# Substitutions in a minibinder against ribosome-binding factor A

The target is ribosome-binding factor A from Mycoplasma.

Target sequence: MSTVTHQKKEKMFLRAVSQIISEEIKNVNVSYSTVTDVKLSRDGSHLNVYLTFESSKERSLESLQKARGFIRTQLSKRVSLRKVPEIHLKHDSSMETGKRIDEILENIKNNEK

Starting binder: SVNLSIEQERILDMLFKRFKKRFGIKEPISEEEIEKYAEQLLEGLKKEFDEFKNMTVEEIKEVMRETFNN

Every structure and binding outcome described here is a computational prediction, not a measurement.

## Round 1: Ile6 to Leu, Phe49 to Gln

The binder's Ile6, in helix 1, packs against target strand residues Lys39, His46 and Asn48 and the adjacent Ser41. Its loop residue Phe49 rests on target Thr97, Arg100 and Ile101. The variant is predicted to engage the target more tightly than the starting design and becomes the incumbent.

Leu6 keeps the old contacts and adds target Leu40, while Gln49 only grazes Thr97. Leucine, which branches farther from the backbone, may fit this surface better, although neither substitution is tested alone.

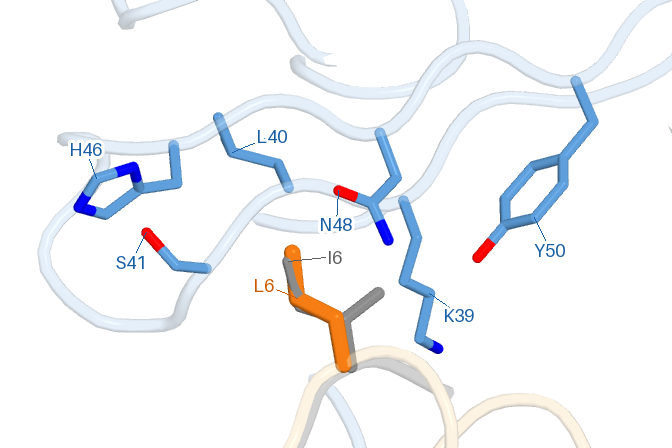
Ile6 to Leu beside target Lys39, Leu40, Ser41, His46 and Asn48, with the old side chain gray, the new one orange and target residues blue. In every panel, a dashed line is a polar contact in that particular model; some don't hold up in repeat predictions, and the text doesn't count them.

## Round 2: Asp13 to Glu, Leu15 to Gly, Arg22 to Thr, Leu45 to Val

In binder helix 1, Asp13 contacts target Met1 and pairs with Lys39, Leu15 covers Ile101 and Leu105, and Arg22 engages Asp102, Leu105 and Glu106. Binder Leu45 brushes Ile104. Predicted binding is greatly weakened relative to the incumbent.

Glu13 retains the salt bridge and Val45 remains marginal, but Gly15 and Thr22 largely lose the target helix. Lost packing and glycine's low helix propensity are plausible causes.

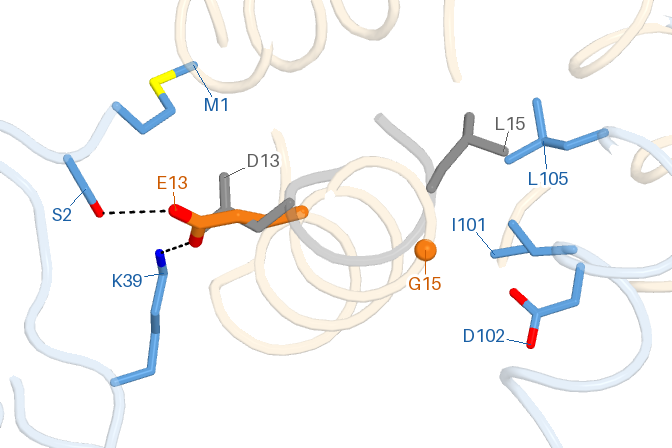
Asp13 to Glu and Leu15 to Gly, with target Lys39, Ile101 and Leu105.

## Round 3: Glu7 to Pro, Leu41 to Phe

Binder Glu7 hydrogen-bonds to target Tyr50, and Leu41, in helix 2, lies against target Ile108. Affinity is expected to sink far below the incumbent's.

Phe41 still meets Ile108, but Pro7 merely skims target Asn48. Proline cannot supply the side-chain hydrogen bond and may distort helix 1.

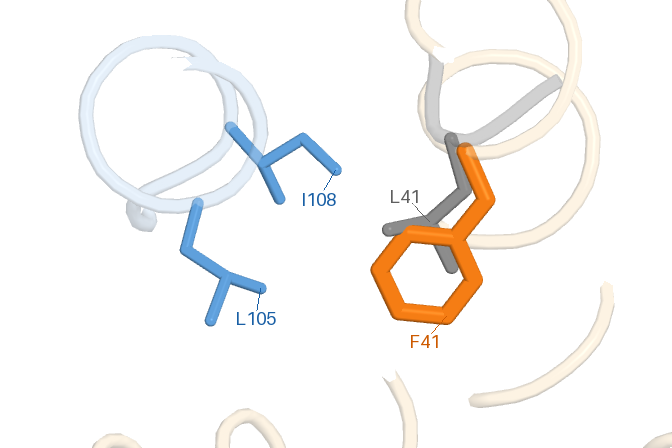
Leu41 to Phe near target Leu105 and Ile108.

## Round 4: Glu27 to Leu, Ile60 to Leu

Neither the binder's loop residue Glu27 nor Ile60, in helix 3, has a stable target contact. Computed affinity holds roughly steady, and the incumbent stays. Both leucines also lie off the interface, which probably explains the indifference.

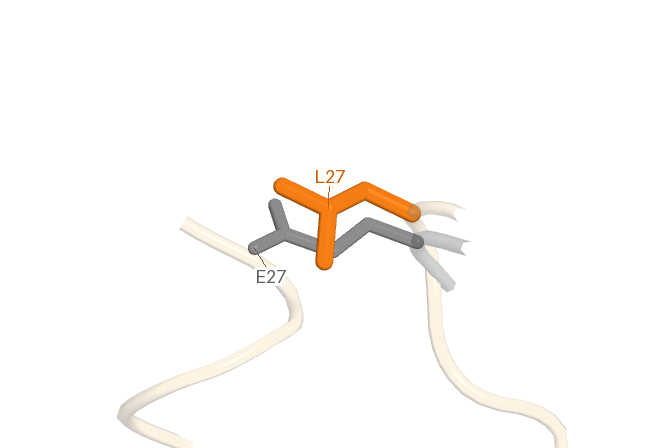
Glu27 to Leu, with no target residue close enough to draw.

## Round 5: Glu7 to Asp, Arg10 to Lys, Arg22 to Lys, Glu48 to Asp

Binder Glu7 bonds to target Tyr50, and Arg10 pairs with Asp37 and Asp92. Binder Arg22 engages Asp102, Leu105 and Glu106, while Glu48 pairs with Arg100 but sits near the like-charged Glu103. The variant is modelled to bind more tightly than the incumbent, and all four substitutions are carried forward.

Asp7 hydrogen-bonds to target Asn48 and Tyr50 and forms a salt bridge with Lys90. Lys10 keeps Asp37, Lys22 keeps Glu106 while reaching Lys109, and Asp48 gives up its salt bridge but escapes Glu103. The richer polar network at position 7 is an attractive explanation, though its share cannot be separated.

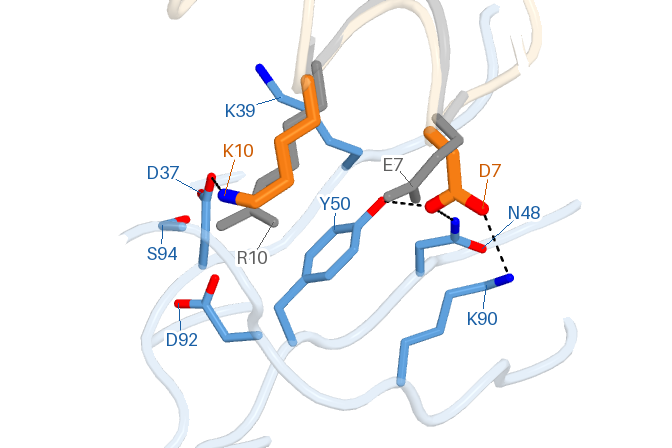
Arg10 to Lys and Glu7 to Asp among target Asp37, Lys39, Asn48, Tyr50 and Lys90.

## Round 6: Leu6 to Ser, Asp7 to Leu, Lys10 to Tyr, Leu41 to Phe

Binder Leu6, Asp7 and Lys10 hold the target's strands, including Asp37, Asn48, Tyr50 and Lys90, while Leu41 touches Ile108. The prediction is for much weaker binding than the incumbent's.

Phe41 keeps Ile108, but Ser6 and Leu7 disengage, and Tyr10 only grazes target Ser94 and Thr97. Removing packing and charge together appears to release the strands.

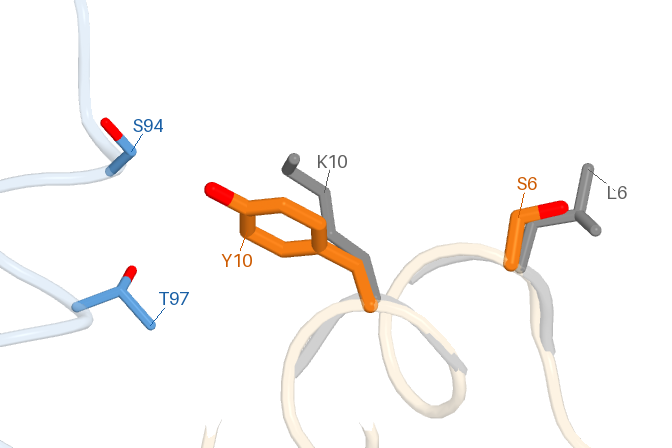
Lys10 to Tyr and Leu6 to Ser with target Ser94 and Thr97, the old binder laid onto the new pose.

## Round 7: Asp7 to Gln, Met14 to Thr, Phe23 to Tyr, Glu66 to Asp

Binder Asp7 links target Asn48, Tyr50 and Lys90. Met14 covers target Ser94, Thr97 and Ile101, Phe23 covers Leu105, Ile108 and Lys109, and Glu66 lies off the interface. Predicted affinity falls far below the incumbent's.

Neutral Gln7 retains only Tyr50, and the shorter Thr14 only Ile101. These losses probably outweigh Tyr23's new hydrogen bonds to the target backbone.

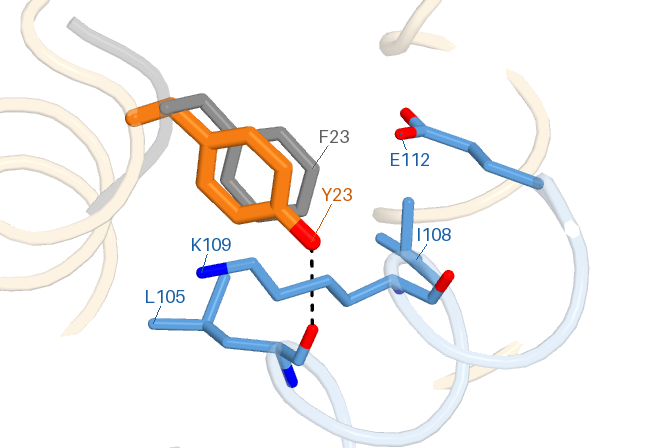
Phe23 to Tyr against target Leu105, Ile108 and Lys109.

## Round 8: Leu15 to Met, Phe19 to Ile

Binder Leu15 packs against target Ile101 and Leu105, and Phe19 against Leu105. Modelled affinity is essentially level, so the incumbent remains.

Met15 keeps Ile101 and Ile19 keeps Leu105, suggesting that this patch accepts more than one hydrophobic shape.

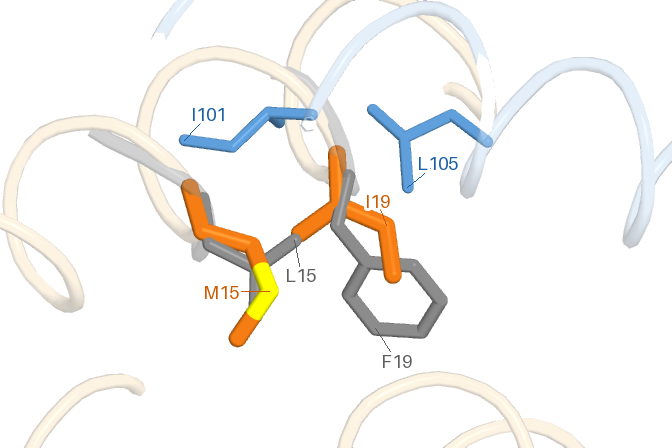
Leu15 to Met and Phe19 to Ile beside target Ile101 and Leu105.

## Round 9: Asp13 to Glu, Phe19 to Ile

Binder Asp13 pairs with target Lys39, and Phe19 rests on Leu105. The variant is predicted to bind about as tightly as the incumbent and is not adopted.

Both contacts survive, so either acid seems adequate at position 13, and an aromatic ring dispensable at 19.

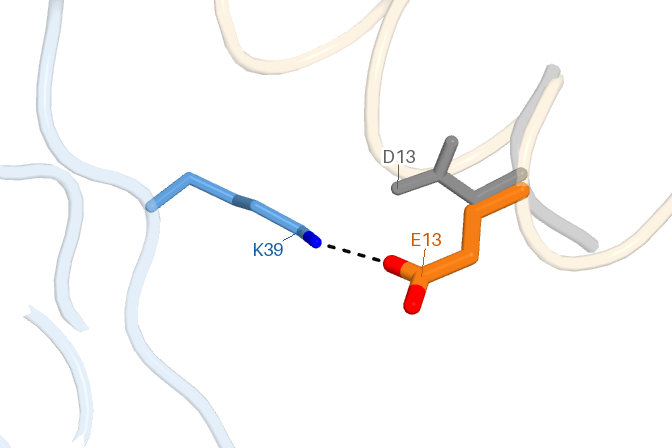
Asp13 to Glu beside target Lys39.

## Round 10: Lys10 to Met, Met14 to Tyr, Leu15 to Met, Asp48 to Ser

Binder Lys10 pairs with target Asp37, Met14 and Leu15 flank Ile101, and Asp48 leans on Arg100. Computed binding weakens sharply relative to the incumbent.

Uncharged Met10 retains only target Tyr50, and Tyr14 exchanges Ser94 and Thr97 for Gly98. Since Ser48 keeps Arg100 and Met15 is tolerated in round 8, positions 10 and 14 are the likelier causes.

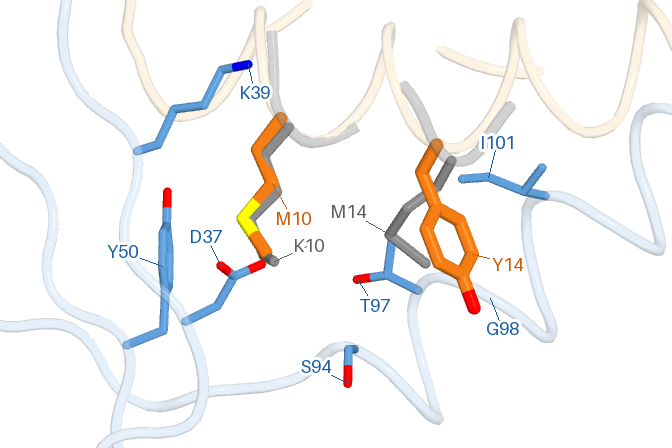
Lys10 to Met and Met14 to Tyr, with target Asp37, Tyr50, Thr97 and Ile101.

## Round 11: Asp7 to Tyr, Ile11 to Val

Binder Asp7 bonds to target Asn48, Tyr50 and Lys90, and Ile11 packs on Thr97. Affinity is expected to drop well below the incumbent's.

Val11 preserves its contact, whereas Tyr7 barely reaches target Tyr50 and Thr97. A bulky neutral ring probably cannot replace the compact carboxylate.

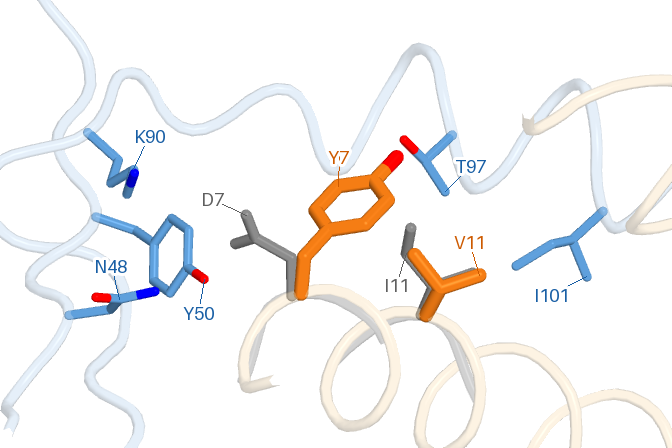
Asp7 to Tyr and Ile11 to Val, with target Asn48, Tyr50, Lys90 and Thr97.

## Round 12: Ile11 to Arg, Arg18 to Asn, Phe19 to Leu, Lys22 to Arg

Along binder helix 1, Ile11 touches target Thr97, Arg18 pairs with Asp102, Phe19 touches Leu105, and Lys22 pairs with Glu106. Predicted affinity declines.

Leu19 keeps its contact, but Arg11 makes only glancing ones. Asn18 loses the salt bridge to target Asp102, which Arg22 takes up at the expense of Glu106. The uncompensated acid and looser packing may both contribute.

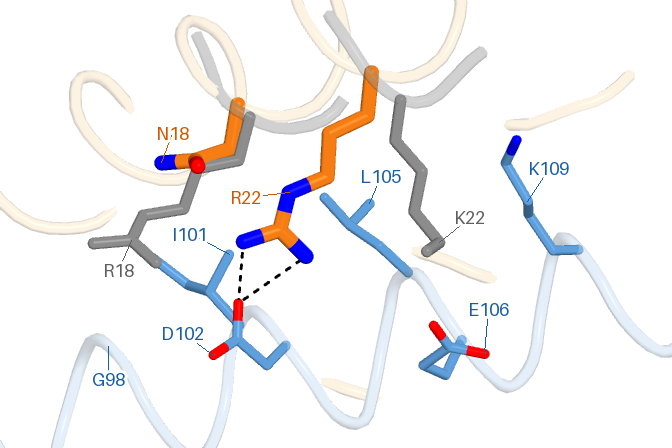
Lys22 to Arg and Arg18 to Asn, with target Ile101, Asp102, Leu105 and Glu106.

## Round 13: Ile11 to Trp, Lys22 to Leu, Leu41 to Met, Gln49 to Trp

Binder Ile11 contacts target Thr97, Lys22 pairs with Glu106, Leu41 meets Ile108, and Gln49 skims Thr97 and Arg100. The variant is modelled to engage the target less tightly than the incumbent.

Trp11 and Met41 keep their partners, and Trp49 packs on target Thr97, Arg100 and Ile101. Leu22 loses Glu106, and the added hydrophobic bulk apparently does not repay that salt bridge.

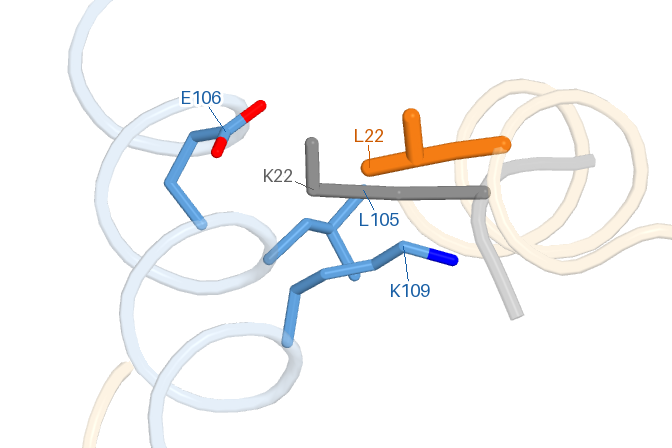
Lys22 to Leu facing target Leu105, Glu106 and Lys109.

## Round 14: Asp7 to Glu, Gln40 to Lys, Asp48 to Glu, Gln49 to Phe

Binder Asp7 links target Asn48, Tyr50 and Lys90, Gln40 lies on Ile108, and Asp48 and Gln49 border Arg100. Binding is predicted to be much weaker than the incumbent's.

Lys40 keeps Ile108 and Phe49 regains its packing. However, Glu7 loses target Lys90 despite keeping both hydrogen-bond partners, and Glu48 again approaches Glu103. The length of these acids therefore seems to matter.

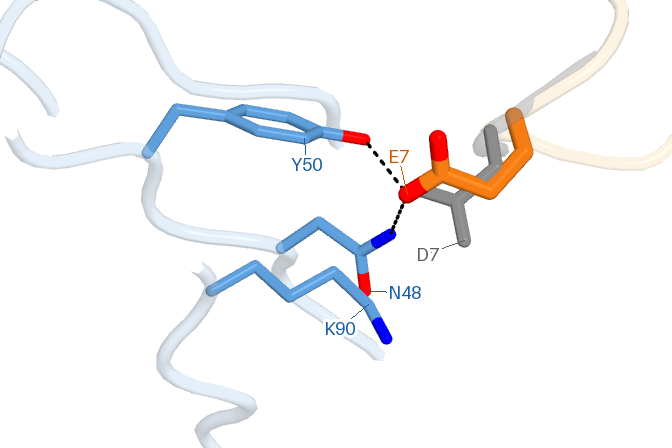
Asp7 to Glu near target Asn48, Tyr50 and Lys90.

## Round 15: Lys10 to Arg, Phe19 to Ile, Lys36 to Ser, Leu41 to Ala

Binder Lys10 pairs with target Asp37, and Phe19 touches Leu105. In binder helix 2, Lys36 pairs with target Glu112 and Leu41 packs on Ile108. Computed affinity sinks far below the incumbent's.

Arg10 adds target Asp92 and Ile19 adds Ile108, but Ser36 and Ala41 scarcely reach the target. Trimming these helix 2 side chains is the probable cost.

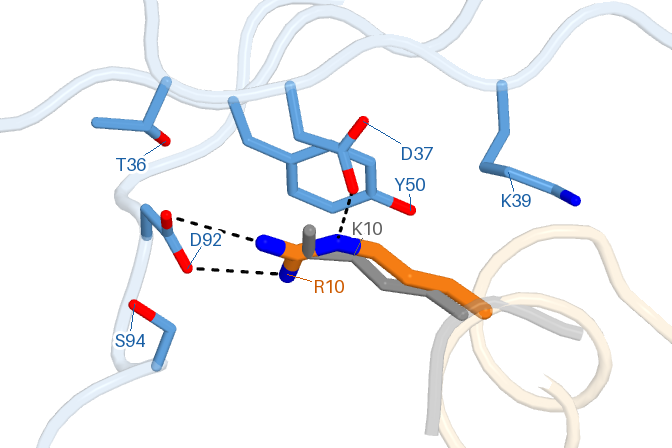
Lys10 to Arg with target Asp37, Lys39, Tyr50 and Asp92.

## Round 16: Leu6 to Ile, Lys22 to Tyr

Binder Leu6 spans target Lys39, Leu40, Ser41, His46 and Asn48, while Lys22 pairs with Glu106. Modelled affinity declines steeply.

Ile6 loses target Leu40, and Tyr22 retains the packing without the salt bridge. The result agrees with rounds 1 and 13, but does not apportion the loss.

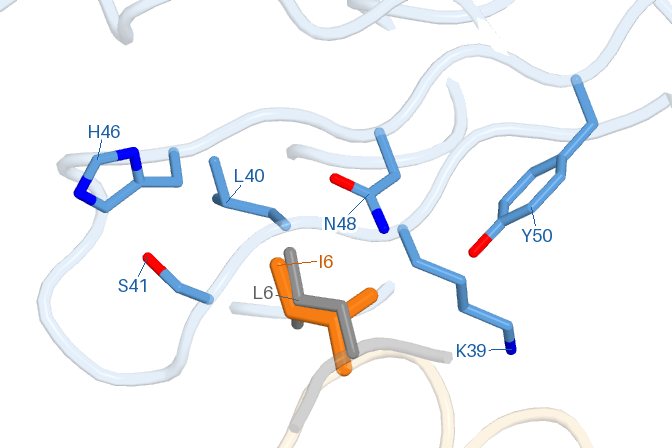
Leu6 to Ile near target Lys39, Leu40, Ser41, His46 and Asn48.

## Round 17: Leu6 to Met, Ile11 to Val

Binder Leu6 occupies the target surface around Leu40 and His46, and Ile11 touches Thr97. The variant is predicted to bind less tightly than the incumbent.

Both new residues keep the same partners, although binder Asp7 no longer packs against target Lys90. The contacts offer little further explanation.

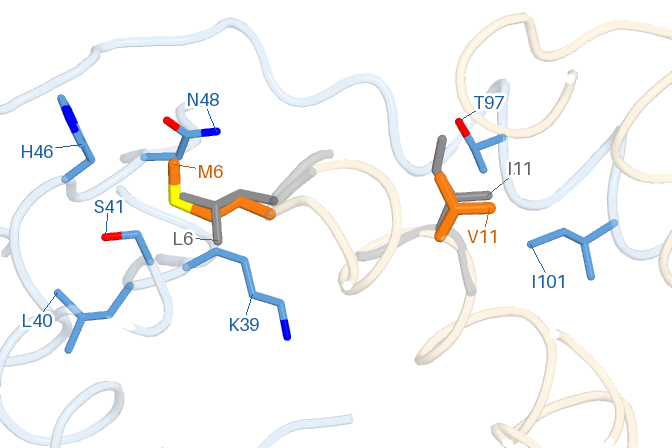
Leu6 to Met and Ile11 to Val, with target Leu40, His46, Asn48 and Thr97.

## Round 18: Leu6 to Lys, Phe16 to Leu, Leu41 to Met, Asn70 to Gln

Binder Leu6 packs beside target Lys39 and Leu41 against Ile108, while Phe16 and Asn70 lack stable target contacts. Predicted binding is greatly weakened relative to the incumbent.

Lys6 disengages, neighbouring Asp7 loses its hydrogen bonds, and Met41 only brushes the target. A positive charge near target Lys39 may unseat this end of helix 1.

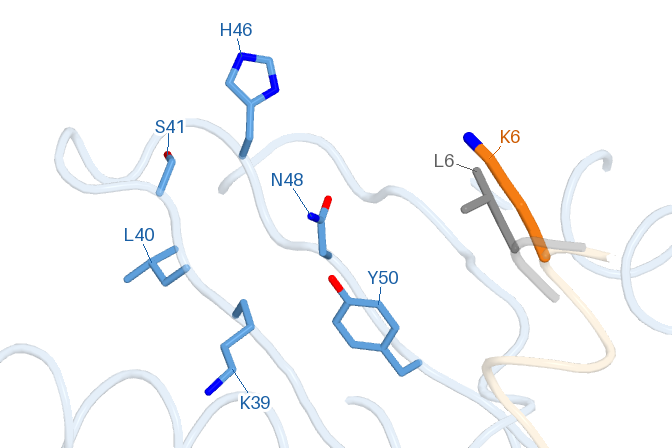
Leu6 to Lys, with target Lys39, Leu40, His46, Asn48 and Tyr50.

## What the target wants from a binder

The best design is that of round 5, which carries Leu6, Asp7, Lys10, Lys22, Asp48 and Gln49 and is predicted to bind far better than the start, with a confidently modelled interface.

Final binder: SVNLSLDQEKILDMLFKRFKKKFGIKEPISEEEIEKYAEQLLEGLKKDQDEFKNMTVEEIKEVMRETFNN

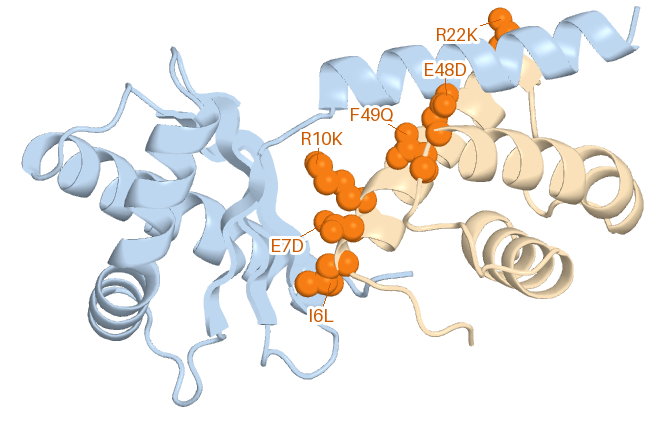
The final complex, with the target pale blue, the binder pale orange and side chains that differ from the start as orange spheres.

Against the target's strands, the predictions favor leucine at binder position 6, aspartate at 7 to meet Asn48, Tyr50 and Lys90, a base at 10 for Asp37, and either acid at 13 for Lys39.

Along the target helix, they favor hydrophobic side chains at binder positions 11, 14, 15, 19, 23 and 41, covering Thr97, Ile101, Leu105 and Ile108, with some latitude at 15 and 19. Binder Arg18, Lys22 and Lys36 complement target Asp102, Glu106 and Glu112, while binder Tyr37 and Gln40 add packing on Ile108. A short acid at 48 stays clear of target Glu103.

Because substitutions are always combined, individual preferences remain inferences. Even so, the predictions argue against polar or charged residues at binder position 6, replacing Asp7, neutralizing the paired bases, shrinking the hydrophobic contacts, and placing glycine or proline in helix 1.